Designing a nanobody against Arabidopsis SSL2

The target is STRICTOSIDINE SYNTHASE-LIKE 2 (SSL2), a protein from Arabidopsis thaliana, and the binder is a nanobody of 122 residues.

Target sequence, possibly one domain of the protein: EGPKHGGESMLTVQIPDFRLIPTTGALGPESFVFDFFGDGPYTGLSDGRIVKWLANESRWIDFAVTTSAREGCEGPHEHQRTEHVCGRPLGLAFDKSTGDLYIADAYMGLLKVGPTGGVATQVLPRELNEALRFTNSLDINPRTGVVYFTDSSSVYQRRNYIGAMMSGDKTGRLMKYDNTKQVTTLLSNLAFVNGVALSQNGDYLLVVETAMCRILRYWLNETSVKSQSHDNYEIFAEGLPGFPDNIKRSPRGGFWVGLNTKHSKLTKFAMSNAWLGRAALGLPVDWMKVHSVWARYNGNGMAVRLSEDSGVILEVFEGKNENKWISISEVEEKDGTLWVGSVNTPFAGMYKI

Starting nanobody: QVQLVETGGGLVQPGGSLRLSCTASGFTFDDYAMNWVRQAPGKGLEWLSGISYSSGDTSYADSVKGRFTISRDNAKNTLYLQMNSLQPDDTAVYFCAKDSYYDFWSGYLDYWGQGTQVTVSS

The predicted pose of the binder on its target:
């Protein structure tokens, strides 16, 4: 009867058909990308490998590694203690014009590898690449080949991420890299900047600020600019029910955002009072271990799909009971299937909708 | 059922030209972007070029930019690839591929032709 309301509607979470897909010998399939042939997904793991799903054989194959020195990287051990030497690929995107896979590796910087895989190599000159302390996410404009990427903190590496969350750190940056070999800072002073996603038309970026539980819209140099602030950006979504991680476009419109954990009244209060976080960091407490234990008992991972026009929540993904996720980093939607990732599970989720 | 049929391949000397055609049926051709892909010995699949549903946008892989030209005739449901300045490393099977979307940066290649052989002999 009435016209479409921008193609968006409120939906409830439901998970009628799903499969958990173990990752071989590693944890944390936390982001996914399909190549332009529709094959994959590809995902980065806790041991520095990037693996590719072979749907017709129902198995992962090794595709790439982010460092050539592999001794001690694979096999059973605490992978988070070796990530800084073995690499930790967090963000993946293909460049259509070359077929290269670009990689945001938390410790090794911005890398790429050819379409046949192998050992990834640095994209940026060594000095610029080494200045990246916590390379988190990227997206690529398929028309222009411009790479947009995030450095979550210039102070805290991933192995110390709780400091980036609790200290009031605002050293995160959104940057671009093009064929001039120049890195341009698009936005600075970000609080634990995380996922980045290009709009369908290439006219804006959505950029996640994990520590602020919000998402910014940065207008790329187009004719229309609706900035609420000095640096050509505006708040796209705020007051999210959890700590946002990766953001990916949905083929049904809008953007999926992984929320690592829901936050509570206590965490909301602490985030409103940054001095509490700084005081807590001064205590002789291993906050990384405290958070790890707390997350295991509470199982609070979720994801939301946001309207591209308004940033309101259209759809919620959240498991129940034995299907709860301790954390969710990303939802990649393809062909009516949600691929669900986490930084700390030994499996990926494949959920049909 | 979706069908894509490539023609125009063959043997050509280095520096020569060929024009490939791809005739489409089984779907609304002008609703979708179209692509060319090739597979050469020693390499996997290589995306070469894409063209939007209306011919308003085109793009090329670095390896063929300036030498190859993609075009489409929506009235004839036909996709073309004009290949100039051919070199021996252009020897491959060339595939026509339908995109899942009206432009080619948001989708993936869901239907493929059987391919046509292009051989550049020196």
């Amino acid at each position: 009867e009435g016209p479409k309301h921008g193609g968006e509607s409120m939906l409830t979470v439901q998970i009628p058909d799903f499969r958990l897909i173990p990752t071989t010998g590693a944890l944390g399939p936390e982001s996914f990308v399909f190549d332009f042939f529709g094959d994959g997904p590809y995902t980065g793991l806790s041991d520095g490998r990037i693996v590719k799903w072979l749907a017709n054989e129902s198995r992962w194959i090794d595709f790439a590694v982010t460092t050539s020195a592999r001794e001690g990287c694979e096999g059973p051990h605490e992978h988070q203690r070796t990530e800084h030497v073995c690499g930790r690929p967090l963000g993946l995107a293909f460049d259509k014009s070359t077929g290269d896979l670009y990689i945001a590796d938390a410790y090794m910087g911005l890398l790429k590898v050819g379409p046949t895989g192998g050992v990834a190599t640095q994209v940026l000159p060594r000095e610029l690449n080494e200045a990246l302390r916590f390379t988190n996410s990227l997206d690529i404009n398929p028309r222009t080949g411009v790479v947009y990427f995030t450095d979550s903190s210039s102070v805290y590496q991933r192995r110390n991420y709780i400091g980036a969350m609790m200290s009031g750190d605002k050293t995160g940056r959104l940057m671009k890299y093009d064929n001039t070999k120049q890195v341009t800072t698009l936005l600075s002073n970000l609080a634990f900047v995380n996922g980045v996603a290009l709009s369908q038309n290439g006219d804006y970026l959505l950029v996640v600020e994990t520590a602020m539980c919000r998402i910014l819209r940065y207008w790329l140099n187009e004719t229309s600019v609706k900035s609420q602030s000095h640096d050509n950006y505006e708040i796209f979504a705020e007051g999210l029910p959890g700590f946002p991680d990766n953001i990916k476009r949905s083929p049904r419109g809008g953007f999926w955002v992984g929320l690592n954990t829901k936050h509570s009244k206590l965490t909301k209060f602490a985030m409103s009072n940054a001095w509490l976080g700084r005081a807590a960091l001064g205590l002789p407490v291993d906050w990384m271990k405290v958070h790890s234990v707390w997350a295991r008992y509470n199982g609070n991972g979720m994801a939301v799909r946001l309207s591209e026009d308004s940033g309101v929540i259209l759809e919620v993904f959240e498991g129940k009971n034995e299907n709860k996720w301790i954390s969710i980093s990303e939802v990649e939607e393809k062909d009516g299937t949600l691929w669900v990732g986490s930084v700390n599970t030994p499996f990926a989720g494949m959920y049909k909708i | 059922q979706v069908q894509l049929v490539e023609t125009g391949g063959g043997l050509v000397q280095p520096g020569g030209s060929l024009r490939l055609s791809c005739t489409a049926s089984g779907f609304t051709f002008d609703d979708y972007a179209m692509n060319w892909v090739r597979q050469a010995p020693g390499k996997g699949l290589e995306w070469l070029s894409g063209i939007s549903y209306s011919s308003g946008d085109t793009s090329y892989a670095d390896s063929v930019k300036g030498r190859f030209t993609i075009s489409r005739d929506n009235a004839k449901n036909t996709l073309y690839l004009q290949m100039n300045s051919l070199q021996p490393d252009d020897t491959a099977v060339y595939f026509c591929a339908k995109d899942s979307y009206y432009d080619f940066w948001s989708g993936y290649l869901d239907y493929w032709g059987q391919g046509t052989q292009v051989t550049v002999s020196s």

The site on SSL2 consists mostly of loop residues: F36 to G38, K96 to T98, P142, R143, S199 to G202, and D335. Strands contribute N141, L198, R249 and K334. Numbering runs sequentially along each chain and follows no antibody scheme.

All structures and changes in binding here are computed predictions, not measurements. Each mutant is compared with the parent sequence, meaning the best design so far. At the outset this is the starting nanobody, which has no reliable placement on SSL2.

The first mutant carries G50E in the binder's CDR2, where the glycine has no assignable contacts. It scores as poorly as the parent sequence and is set aside. Adding an acidic side chain leaves the binder's position unresolved.

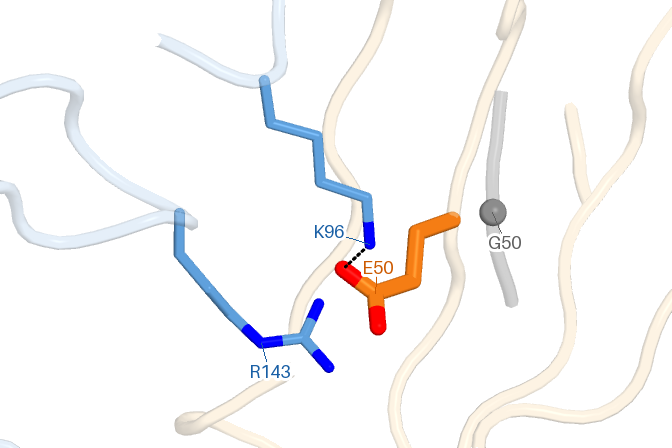
Binder replacement G50E is shown with the old residue in gray, the new one in orange, and target K96 and R143 in blue. In every panel, a dashed line is a polar contact in that particular model; the text follows the consensus of the predictions, so the two can differ.

The next mutant combines F104W, W105F and G107M in CDR3, exchanging two aromatic residues and putting methionine in place of a flexible glycine. None of the old residues has a known partner. Predicted affinity stays equally poor, no clear binding mode emerges, and the parent sequence stands.

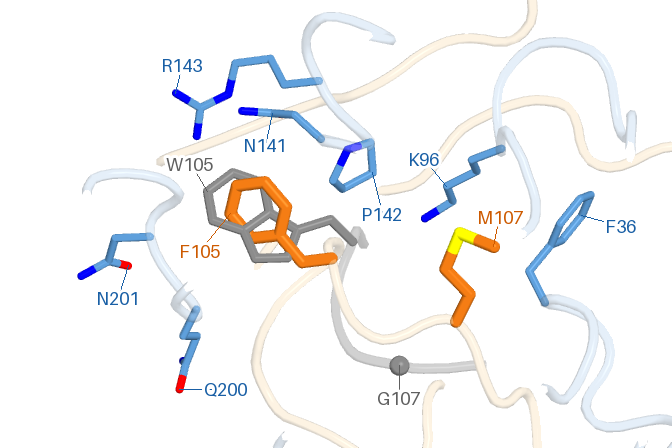
Binder replacements W105F and G107M appear with target residues including F36, K96, P142, R143 and Q200.

In CDR2, Y53G, S55G and D57E remove two side chains and lengthen an acidic one, again with no established contacts to lose. This mutant scores level with the parent sequence and is dropped. The loop is probably more flexible, but the binder still finds no definite site.

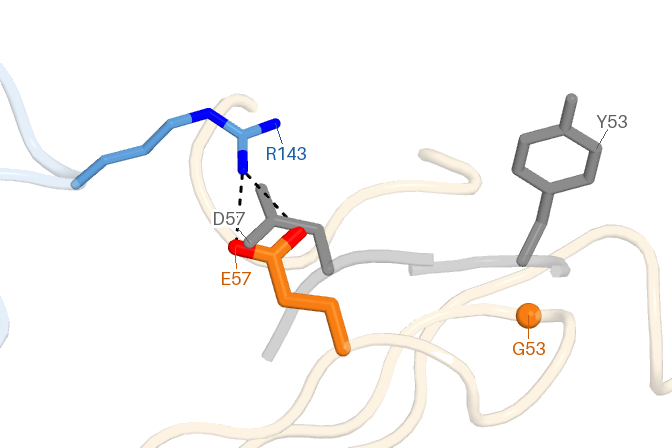
Binder replacements D57E and Y53G appear with target R143.

Back in CDR3, Y102S and S106W take a ring from one position and add a larger one at another, neither having a defined partner. The result is no better than the parent sequence, which is retained. With the placement still uncertain, there are no contacts to interpret.

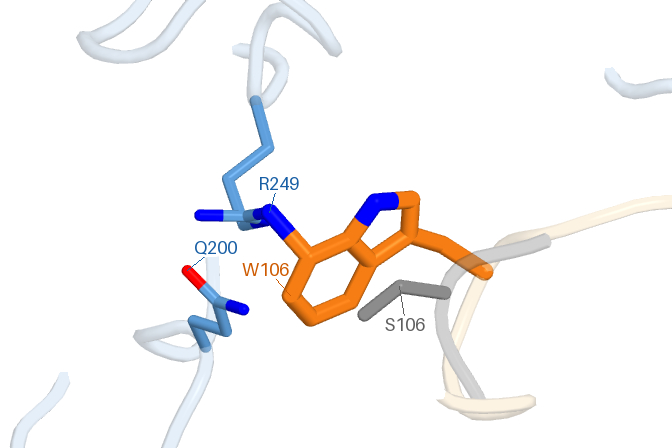
Binder replacement S106W appears with target Q200 and R249.

Another mutant joins F104S and S106W in CDR3 with W112R in the framework, all at positions without assigned contacts. Predicted affinity is higher, and this becomes the parent sequence. The nanobody now has a defined position. Its S104 makes a backbone hydrogen bond to target K96, while its W106 lies against target P142, L198, Q200 and R249 and hydrogen bonds to the Q200 backbone. Binder R112 makes no lasting contact.

An indole suits such a patch, offering a broad face to proline and leucine and an NH to a backbone carbonyl. Yet S106W did not help alongside Y102S, and the three replacements arrive together, so none can take the credit alone.

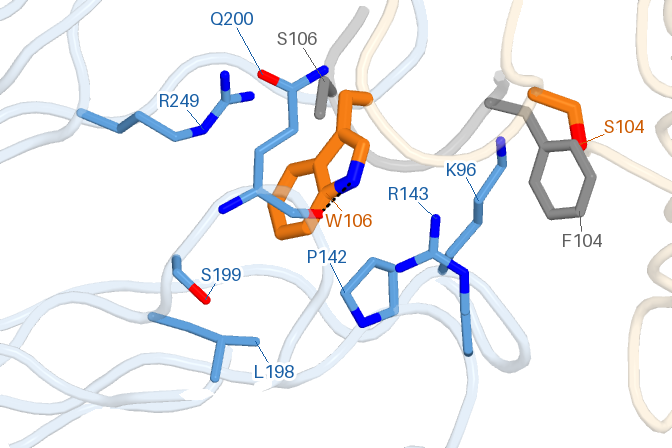
Binder replacements S106W and F104S appear with target residues including K96, P142, L198, Q200 and R249.

A33W enlarges a CDR1 residue with no steady partner, and S104T adds a methyl group to the serine whose backbone bonds to target K96. Together they score about the same as the parent sequence and are not kept. Binder W33, D57 and S59 now rest against target R143, T104 meets target Q200, and binder N35 hydrogen bonds to target K96. However, binder Y101 loses its hydrogen bond to target Q200, and binder D103 its salt bridge to target R143. The gains and losses plausibly cancel.

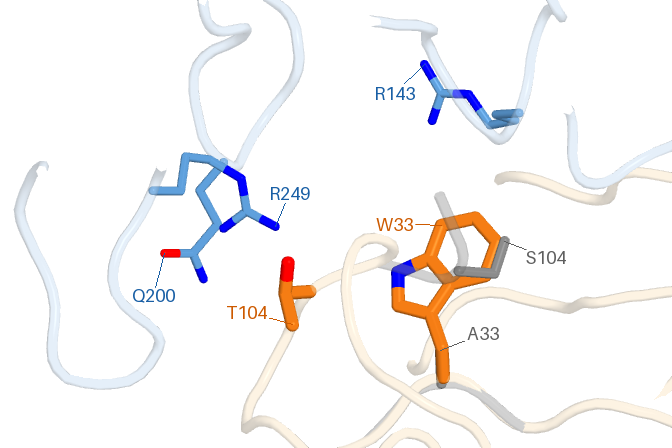
Binder replacements S104T and A33W appear with target R143, Q200 and R249, with the old binder overlaid on the new pose.

Q1E, S59Y, Y102S and W105Y are tried together. In the parent sequence, framework Q1 and CDR2 S59 have no stable contacts, while in CDR3, Y102 grazes target Q200 and W105 lies against target P142 and R143. The mutant scores below the parent sequence and is discarded. It no longer has a dependable placement, and the loss cannot be traced to any one replacement.

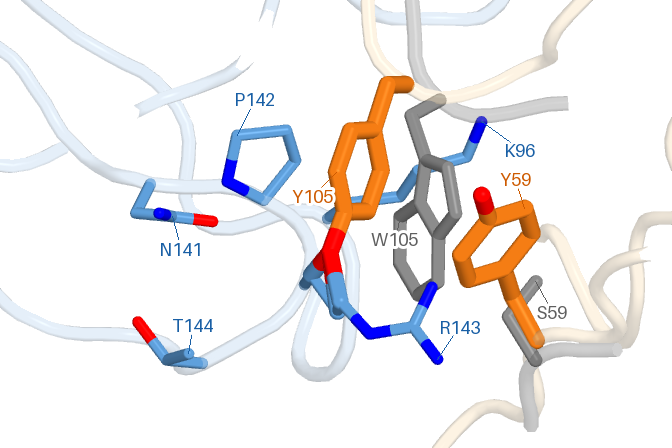
Binder replacements W105Y and S59Y appear with target K96, N141, P142, R143 and T144.

L109D changes a CDR3 leucine that touches target F37 and shares a backbone-to-backbone hydrogen bond with target F36. Predicted affinity is lower, so the leucine stays. The mutant's position on SSL2 becomes uncertain. A likely reason is that aspartate would have to shed water beside two phenylalanines, which offer no countercharge and favor a nonpolar neighbor.

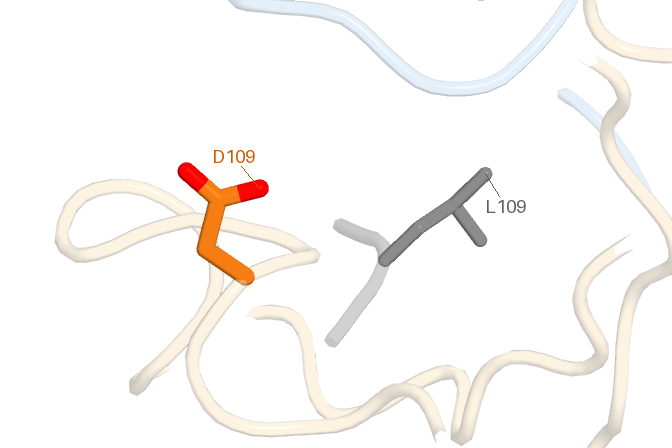
Binder replacement L109D is shown with the old binder overlaid on the new pose.

The next combination is V37F, G50E and W105Y. The binder's framework V37 touches target F37, its G50 has no steady partner, and its W105 covers target P142 and R143. This mutant scores below the parent sequence and is not carried forward. No reliable complex remains. Crowding at binder position 37 or an unsatisfied charge at 50 could be responsible, but the combination does not separate these possibilities.

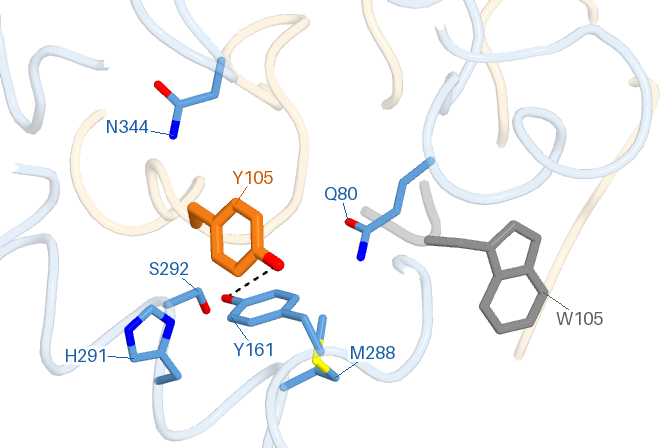
Binder replacement W105Y appears with target Q80, Y161, M288, H291, S292 and N344, with the old binder overlaid on the new pose.

W105Y is now paired with Q117L, changing the ring against target P142 and R143 and a framework glutamine with no regular contact. The pair scores above the parent sequence and takes its place. Binder Y105 keeps the same partners, as expected of a flat ring that can lie against proline and arginine, and L117 still has none. These contacts do not explain the gain. They do show that tyrosine is tolerated at 105, suggesting that the two earlier losses with W105Y involved its accompanying replacements.

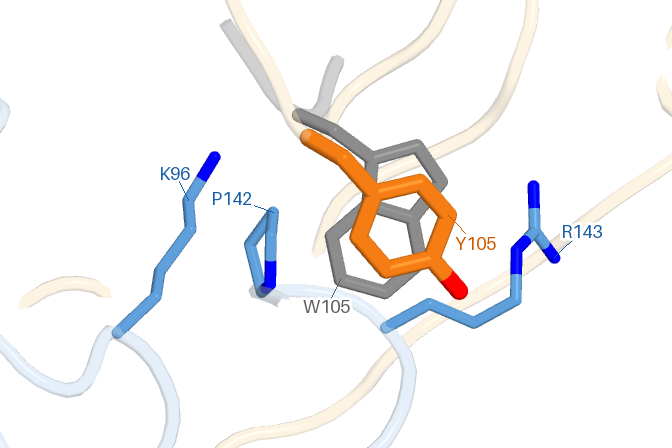
Binder replacement W105Y appears with target K96, P142 and R143.

Y105W restores tryptophan against target P142 and R143, while L109M changes the leucine beside target F36 and F37. Predicted affinity is slightly higher, and both enter the parent sequence. Binder W105 meets the same residues as the tyrosine did. M109 preserves the backbone hydrogen bond to target F36 and now nestles against both phenylalanines. Elsewhere, binder Y108 gains a hydrogen bond to target D335, and binder Y101 loses one to target Q200. Flexible methionine may fit the aromatic pair a little better, although its effect is not isolated.

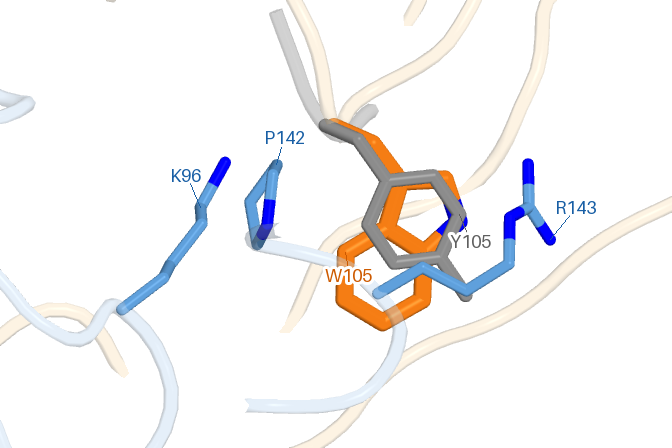
Binder replacement Y105W appears with target K96, P142 and R143.

W106S removes the indole that spans target P142, L198, Q200, N201, G202 and R249 and hydrogen bonds to the Q200 backbone. Predicted affinity is about unchanged, and the parent sequence keeps W106. The serine touches only target Q200, but binder Y101 regains its hydrogen bond to that residue and binder D103 forms a salt bridge with target R143. These polar contacts may compensate for the lost packing. A residue with many contacts is therefore not necessarily indispensable.

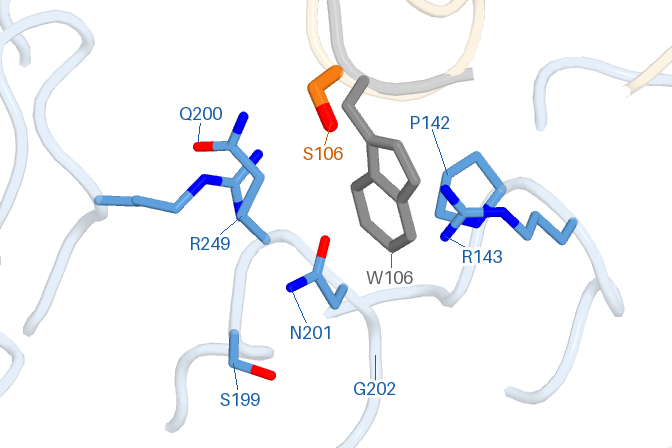
Binder replacement W106S appears with target residues including P142, Q200, N201, G202 and R249.

S59T adds a methyl group to a CDR2 serine that has no persistent contact with SSL2. The mutant scores below the parent sequence and is rejected. Its placement is no longer dependable. Branching close to the backbone might disturb the binder locally, but the contacts offer no explanation.

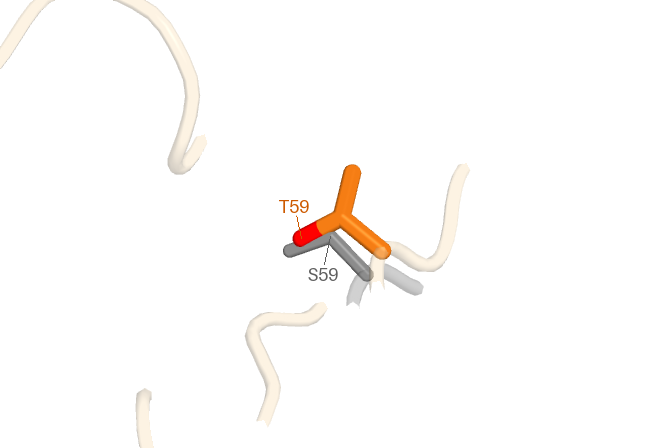
Binder replacement S59T is shown in close-up.

M109V puts a shorter, branched side chain where methionine meets target F36 and F37. It scores roughly level with the parent sequence, so methionine remains. Valine keeps both packing partners and the backbone hydrogen bond. Binder N35 and W47 gain contact with target F36, and binder D62 with target T98, while binder W106 loses target L198. Since leucine, methionine and valine all serve and aspartate does not, nonpolar character appears to matter more here than exact shape.

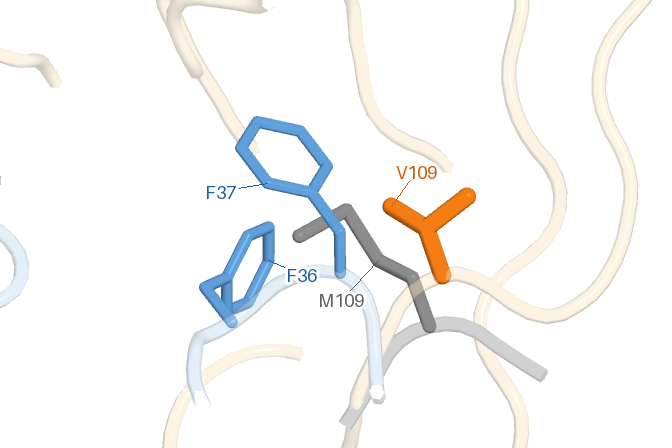
Binder replacement M109V appears with target F36 and F37.

T23A trims a framework threonine that has no steady partner on the target. Predicted affinity is far lower, and the threonine is retained. The mutant cannot be placed on SSL2 with any certainty. An indirect effect through the framework is possible, but the contacts do not account for so large a drop.

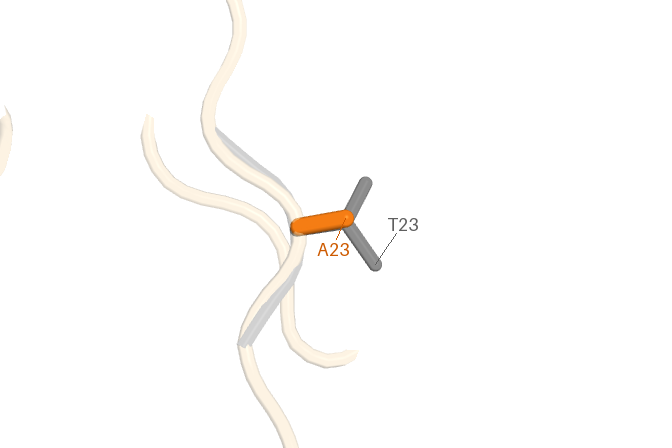
Binder replacement T23A is shown with the old binder overlaid on the new pose.

The best design overall is the parent sequence established by Y105W and L109M. It differs from the start by F104S, S106W, L109M, W112R and Q117L. It scores far above the starting nanobody, although its predicted interface is still weak.

Final sequence: QVQLVETGGGLVQPGGSLRLSCTASGFTFDDYAMNWVRQAPGKGLEWLSGISYSSGDTSYADSVKGRFTISRDNAKNTLYLQMNSLQPDDTAVYFCAKDSYYDSWWGYMDYRGQGTLVTVSS

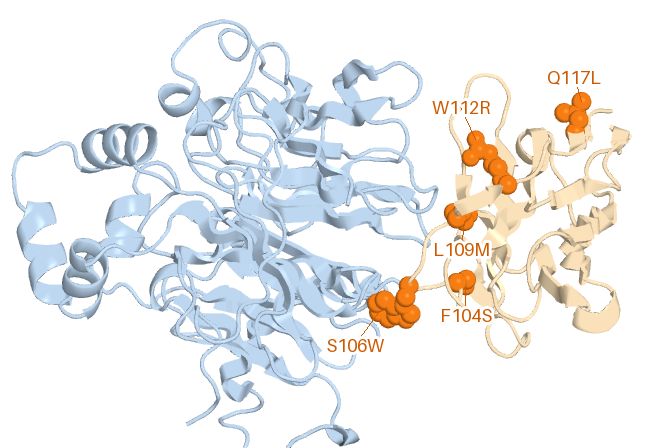
The final complex has the target in pale blue and the binder in pale orange, with side chains that differ from the start as orange spheres.

The predictions favor a binder that engages SSL2 mainly through CDR3. Position 109 suits a nonpolar side chain against target F36 and F37, with its backbone hydrogen bonded to F36. Position 105 accepts tryptophan or tyrosine against target P142 and R143. Serine at 104 bonds through its backbone to target K96, and tyrosine at 108 reaches target G38, K334 and D335. Tryptophan at 106 covers the region around target Q200, though serine scores about as well. Around this core, binder V37, L45 and W47 gather on target F37, binder D57 forms a salt bridge with target R143, and binder D62 pairs backbones with target S97.

The predictions disfavor aspartate at binder position 109, threonine at 59 and alanine at 23, and cast less certain doubt on the combinations containing V37F or S59Y. They favor keeping the face against the target's phenylalanines nonpolar and leaving binder S59 and T23 in place, even though neither steadily touches the target.